# Shaping a nanobody against a MarR family regulator

The target, a bacterial MarR family EPS-associated transcriptional regulator or one domain of it: MDQDTNLKLLRYLEAHPQVSQRELAEHLGVSLGKANYCLKALIDKGMVKARNFKNSDNKRSYLYLLTPKGIERKASITVSFLQRKMEEYEHLKHEIAQLQQEVAENGANDEQAGGPKA

The starting nanobody: QVQLQESGGGLVQPGGSLTLSCAASGYISGIYRMGWFRQAPGKENEGVAAINTGTGITTYADSVKGRFTISRDNAKDTVYLRMNSLKPEDTAIYYCASFVYDAEEDDVYEYWGQGTQVTVSS

Predicted complex (target, then binder):
Amino acid sequence: MDQDTNLKLLRYLEAHPQVSQRELAEHLGVSLGKANYCLKALIDKGMVKARNFKNSDNKRSYLYLLTPKGIERKASITVSFLQRKMEEYEHLKHEIAQLQQEVAENGANDEQAGGPKA
Amino acid sequence: QVQLQESGGGLVQPGGSLTLSCAASGYISGIYRMGWFRQAPGKENEGVAAINTGTGITTYADSVKGRFTISRDNAKDTVYLRMNSLKPEDTAIYYCASFVYDAEEDDVYEYWGQGTQVTVSS
Repeated sequence: MDQDTNLKLLRYLEAHPQVSQRELAEHLGVSLGKANYCLKALIDKGMVKARNFKNSDNKRSYLYLLTPKGIERKASITVSFLQRKMEEYEHLKHEIAQLQQEVAENGANDEQAGGPKA
Repeated sequence: QVQLQESGGGLVQPGGSLTLSCAASGYISGIYRMGWFRQAPGKENEGVAAINTGTGITTYADSVKGRFTISRDNAKDTVYLRMNSLKPEDTAIYYCASFVYDAEEDDVYEYWGQGTQVTVSS
């Protein structure tokens, strides 16, 4: 289970502790079985606790609570995720600059060859 | 043990504002997170807003972002929910909750208030 999925799950549970497993699977964009696996992994690691939702008779019946470990883990992953996204931004910026230069060179070549302007 | 007392509910017109208060007593030093849940008639209980006591970081349900603000006093025993631009769909019983982590049992204990009614109607 990758850290991006863990971050998405922890962030969603922090804002929606009452979520059903179906809603969680939809949010993560994964199967219900994978959502259950990921959630169980976080519970087993002590990052999340499942509790009966205020004596509820509801079918899902659970409140998913981030523990202090879960909050700390979410913060740690967020820093790493931000760092990776900043690197991706720099790579994308470089790629865009290269494409912009290629377009400018193609336009310059067309003018030198006397081609019509589009 | 943590005891919670809500106040500030009432009847308000659409577009109006209310501020809810939740005073905690007892083992308040063990609380790591406090927040508000609500239950509208015929609907599931849902989280509204919460604050982590150590970091001060807040979270909000999408339906209330930009309209509601959770804050906590300096003594760390009271949280507030300032509710602006209220809509009929905000009508619910609002419950304060606090969460305590027990490191020996590796478990979370939750404590709930009795709830305060907020009604938004013209």

The target site combines a strand surface, where basic K49 and R51 accompany hydrophobic L63 and L65, with a patch around T67, P68 and I71 and an acidic helix residue, E14. Numbering runs sequentially along each chain, without an antibody scheme, and residues belong to the nanobody unless marked as the target's.

None of these nanobodies has been made or assayed, so all structures and binding effects are predictions. Each design is compared with the best so far, called the reference.

## CDR3 along the target's strands

What does E110D do in CDR3, where the glutamate only grazes target R51, N52 and L63? It is predicted to boost binding, and this design becomes the reference. D110 forms a salt bridge with target R51. The charge is unchanged, so the shorter side chain probably places its carboxylate better.

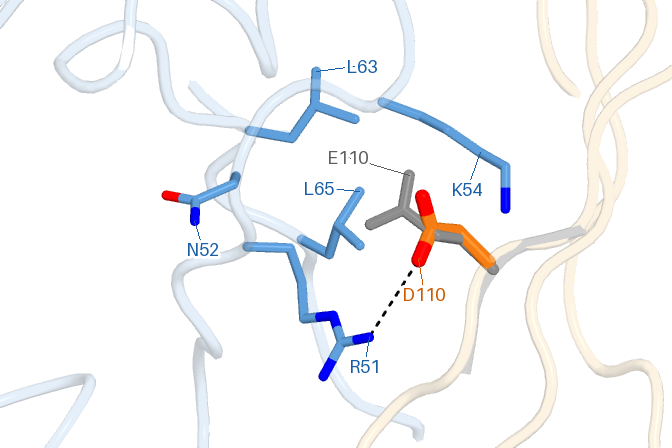
E110D near target R51, N52 and L63, with the old side chain gray, the new one orange and target residues blue. These views use one predicted model apiece and draw its polar contacts as dashes; the description keeps to bonds found in a majority of the models.

Y101 rests against target T67 and P68, while D106 holds target K49 through a salt bridge and a backbone hydrogen bond. How do Y101L and D106E fare together? Predicted binding diminishes. The nanobody shifts, with L101 meeting target P68 and I71, and E106 bonding to the backbone of target K69. D107 takes up target K49, but Y32 loses its hydrogen bond. Either change could drive this rearrangement.

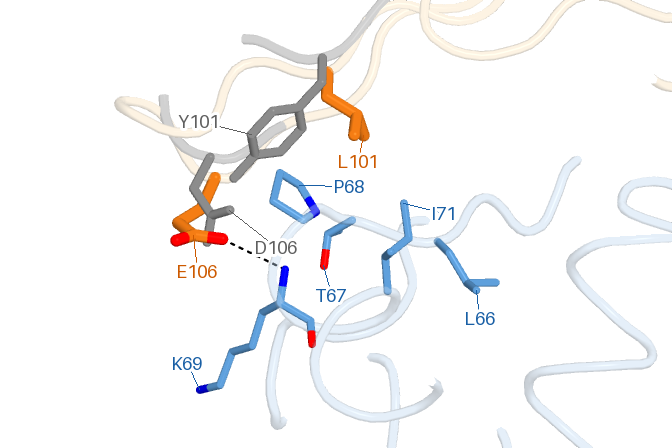
Y101L and D106E near target P68, K69 and I71, with the old binder laid onto the new pose.

## CDR1 and its CDR3 partners

Y32 hydrogen-bonds to the backbone of target L66 and lies against target T67, P68 and I71, whereas Y109 just brushes target R51. What follows from Y32K with Y109Q? The pair is predicted to diminish binding greatly, and the nanobody cannot be placed reliably. Y32K is the likelier cause, since lysine lacks the ring and hydroxyl used here, but its effect is not isolated.

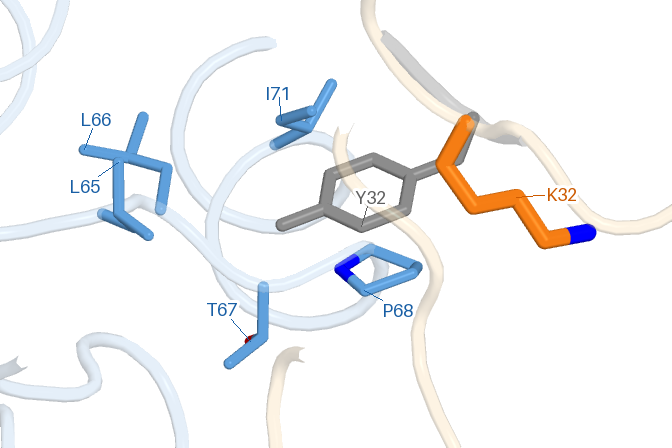
Y32K laid onto the earlier pose, near target L66, T67, P68 and I71.

R33 forms a salt bridge with target E14 and bonds to its backbone, and F99 leans on target L65. What if both become tyrosine, in R33Y and F99Y? Modelled binding diminishes sharply, leaving no dependable arrangement to inspect. Losing the charge pair may be responsible, as may bringing a hydroxyl up to a leucine.

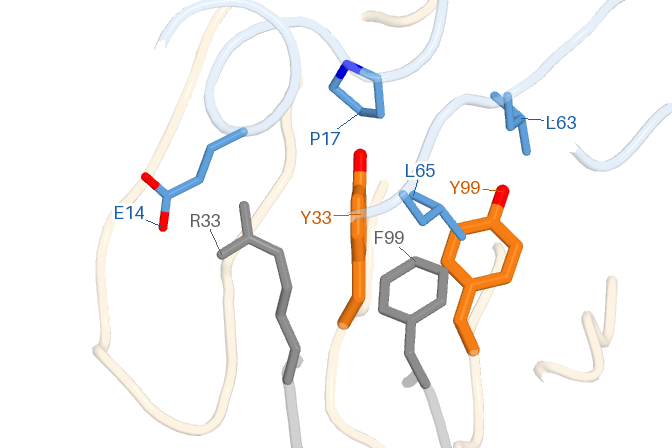
R33Y and F99Y with target E14, P17, L63 and L65.

## CDR2 beside target E14 and I71

The nanobody's N52 hydrogen-bonds to target E14 and contacts target I71. How does N52S do alongside Y109R, at the fringe of target R51? This design is predicted to diminish binding. S52 hardly reaches target I71, and R109 finds no lasting partner. Serine may be too short to do asparagine's job.

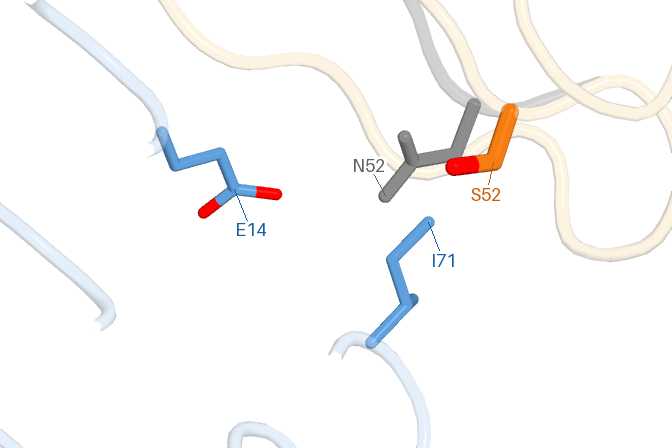
N52S beside target E14 and I71.

And N52R alone, replacing the same contacts with target E14 and I71? It diminishes predicted binding. R52 keeps against target I71 and makes a salt bridge with target E14, but approaches the like charge of target K74. Meanwhile D106 trades its salt bridge from target K49 to target K69. Repulsion and this exchange plausibly outweigh the new attraction.

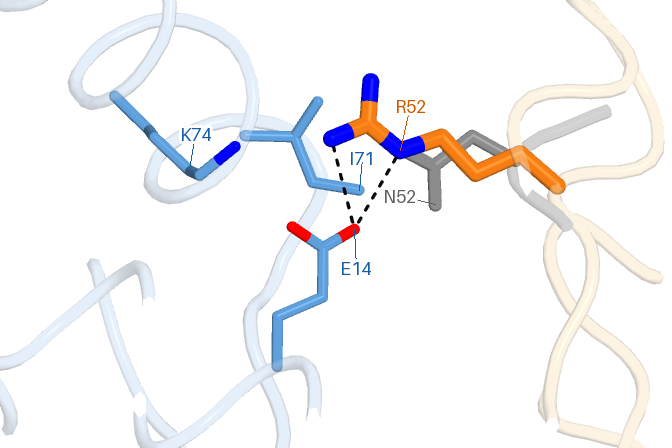
N52R among target E14, I71 and K74.

What happens when N52H replaces that asparagine and Y101H replaces the ring lying on target T67 and P68? Binding is predicted to diminish greatly. H52 retains only target I71, and H101 only target P68. Although D110 gains contact with target L65, R33 and D106 lose their salt bridges, suggesting a disturbance that spreads beyond the changed positions.

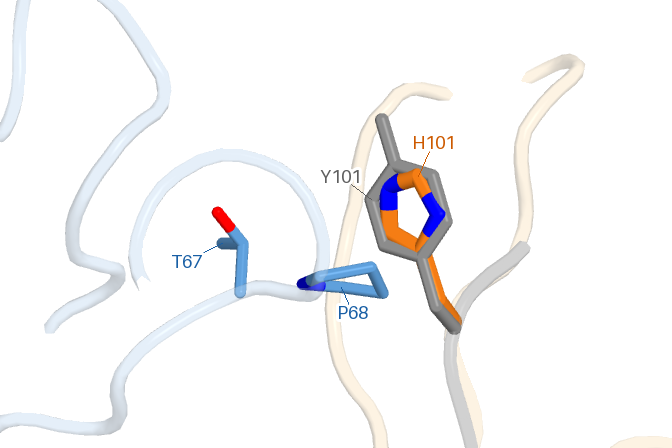
Y101H beside target T67 and P68.

## CDR3 around target K49 and R51

With Y101 still on target T67 and P68, and Y109 skimming target R51, what comes of Y101W and Y109K? Together they boost predicted binding, and both join D110 in the new reference. W101 keeps the tyrosine's partners and adds target K49, while K109 has no stable contact. The broader ring is the likely contributor, though the two changes are not separated.

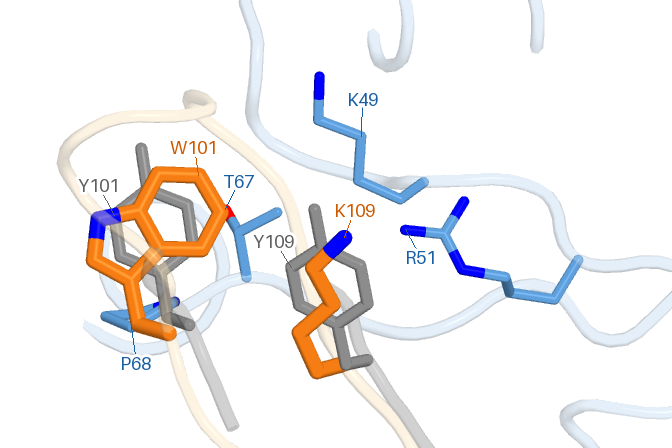
Y101W and Y109K with target K49, R51, T67 and P68.

D107 makes a salt bridge with target R51. What is the effect of D107Y? It is predicted to diminish binding steeply. The tyrosine makes only glancing contact with that arginine. Because this change comes alone, it argues that the charge pair matters even with D110 present.

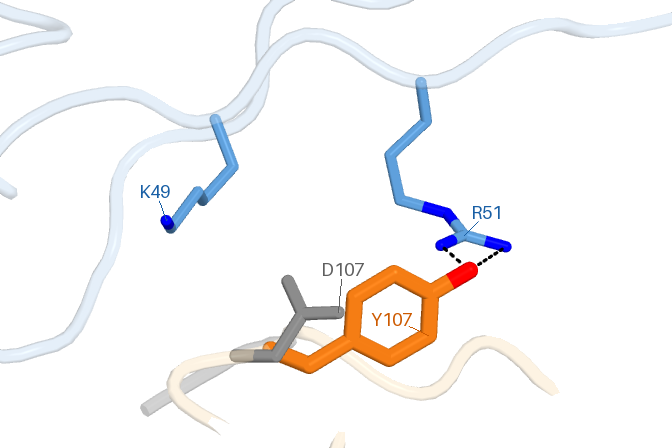
D107Y near target K49 and R51.

## The helix side and the strand side

In the current reference, N52 touches just target I71, and D107 pairs with target R51. Where do N52D and D107Q lead? To greatly diminished binding, by prediction. D52 stays on target I71, Q107 scarcely meets target R51, and R33 loses its bond to the backbone of target E14. Removing the charge at 107 probably hurts again, and a new acid near target E14 may add repulsion.

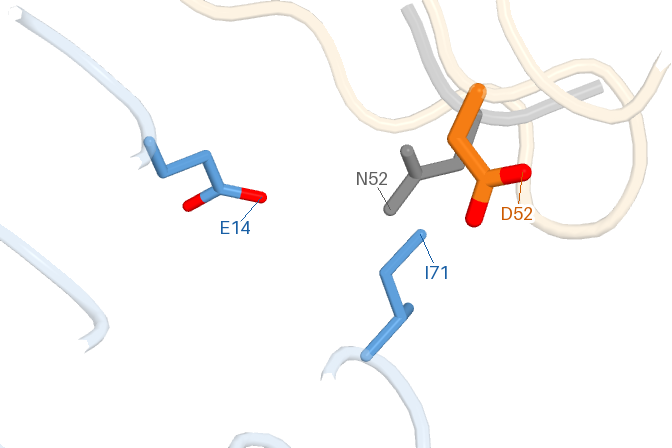
N52D beside target E14 and I71.

R33 engages target E14 through charge, close packing and a hydrogen bond. What does R33G do? Computed binding diminishes drastically, and no trustworthy placement emerges. The arginine appears to anchor this side, although glycine could also loosen CDR1.

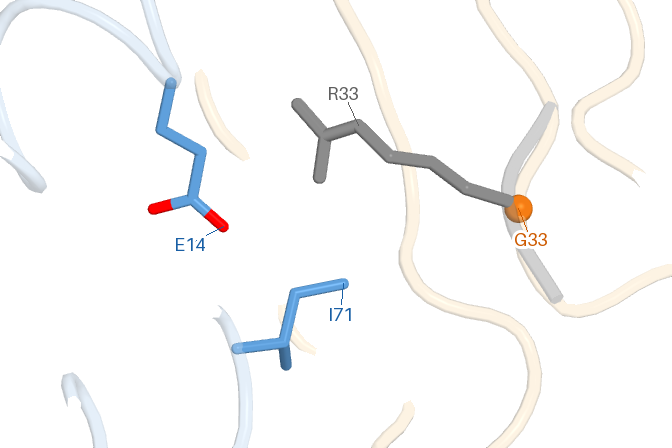
R33G laid onto the earlier pose, near target E14 and I71.

V108 sits against target K49, with a backbone hydrogen bond to target R51. How does V108Y fare with N52M, at the contact with target I71? The combination is predicted to diminish binding. In a shifted pose, M52 meets target E14, while Y108 keeps the backbone bond, contacts target R51 and L65, and bonds to the backbone of target L66. However, R33 loses its salt bridge, Y32 leaves target T67, and F37 leaves target P17. Making room for larger side chains may cost more than it gains.

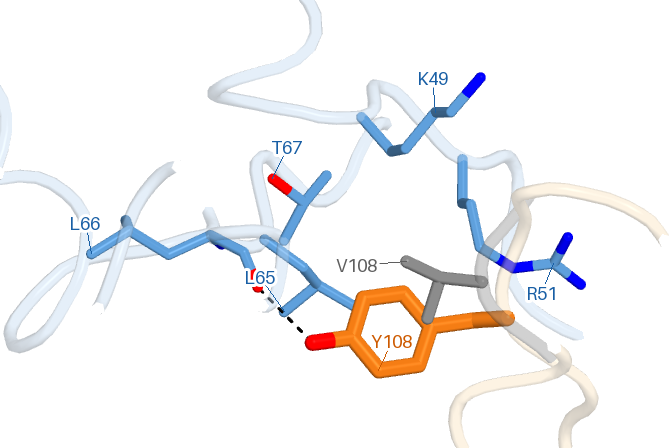
V108Y among target K49, R51, L65 and L66.

## CDR3 across target K49, L65 and P68

What about F99Y and D107S, which alter the ring on target L65 and an acid paired with target R51? Predicted binding diminishes severely, and the complex is too uncertain to read. The missing acid could suffice, judging from D107Y, so the effect of F99Y itself stays unknown.

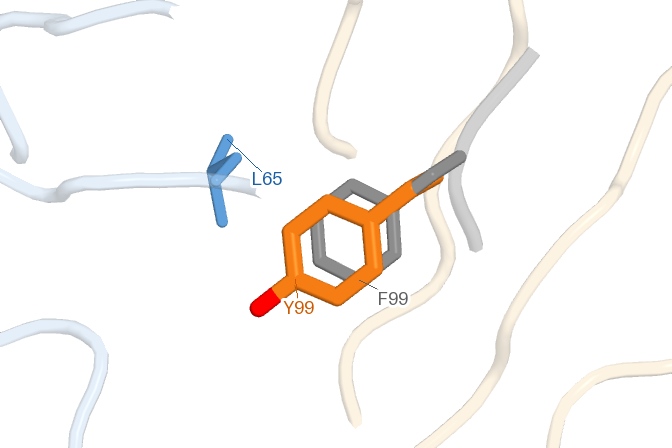
F99Y beside target L65.

I57 in CDR2 has no consistent partner, and V108 contacts target K49 and R51. What results from I57S with V108I? This design is predicted to boost binding and becomes the reference. S57 also lacks a partner, while I108 preserves valine's contacts and adds target L65 and T67. An extra carbon plausibly fills spare room, though a contribution from S57 cannot be excluded.

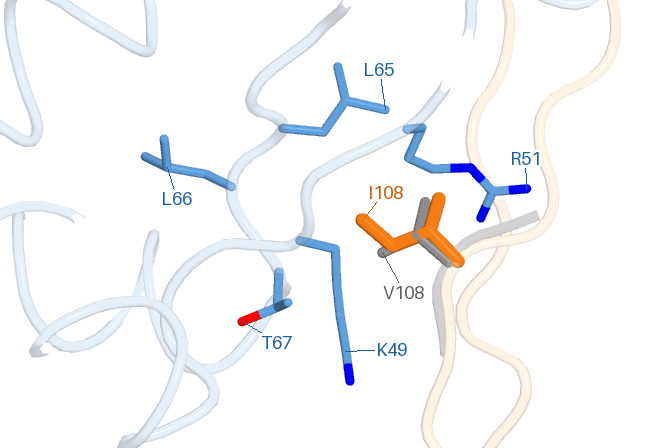
V108I among target K49, R51, L65 and T67.

D106 holds target K49 by salt bridge and backbone bond, while Y111 makes no regular contact. How do D106S and Y111K compare? They diminish modelled binding. S106 keeps only the backbone bond, K111 remains unengaged, and W101 slips off target K49. The acid may help hold that lysine against the tryptophan.

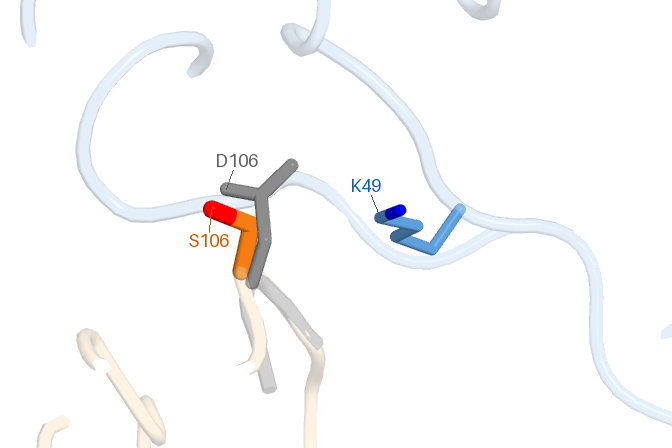
D106S beside target K49.

W101 spans target K49, T67 and P68. What does W101L bring? Binding is predicted to diminish greatly. L101 contacts target P68 and I71, A103 reaches target P68, and D106 bonds to target T67 and the backbone of target K69. Y32, however, loses target L66, T67 and P68. The earlier leucine design also disturbs Y32, suggesting that a large ring at 101 helps keep it seated.

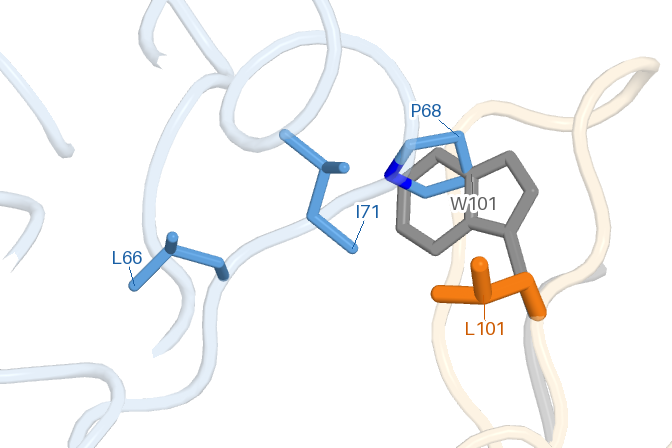
W101L near target L66, P68 and I71, with the old binder laid onto the new pose.

## The whole interface

The best design carries I57S, Y101W, V108I, Y109K and E110D: QVQLQESGGGLVQPGGSLTLSCAASGYISGIYRMGWFRQAPGKENEGVAAINTGTGSTTYADSVKGRFTISRDNAKDTVYLRMNSLKPEDTAIYYCASFVWDAEEDDIKDYWGQGTQVTVSS

Together these changes are predicted to boost binding greatly over the start, with moderate confidence in the modelled interface.

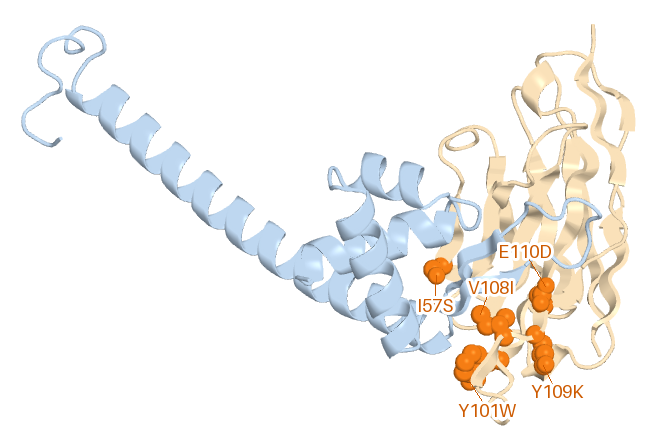
The final complex, with the target pale blue, the nanobody pale orange and changed side chains as orange spheres.

The predictions favor a binder that answers the target's charges: arginine at 33 for target E14, aspartate at 106 for target K49, and aspartates at 107 and 110 for target R51. They also favor tyrosine at 32 and tryptophan at 101 over target T67 and P68, with isoleucine at 108 joining F99 on target L65, though several of these preferences rest on paired changes. Asparagine remains preferred at 52, framework F37 and W112 supply further aromatic contacts, and positions 57 and 109 show no direct role. The changes to avoid are those that remove these charges, shrink the ring at 101, or gain local contacts by displacing Y32 or R33.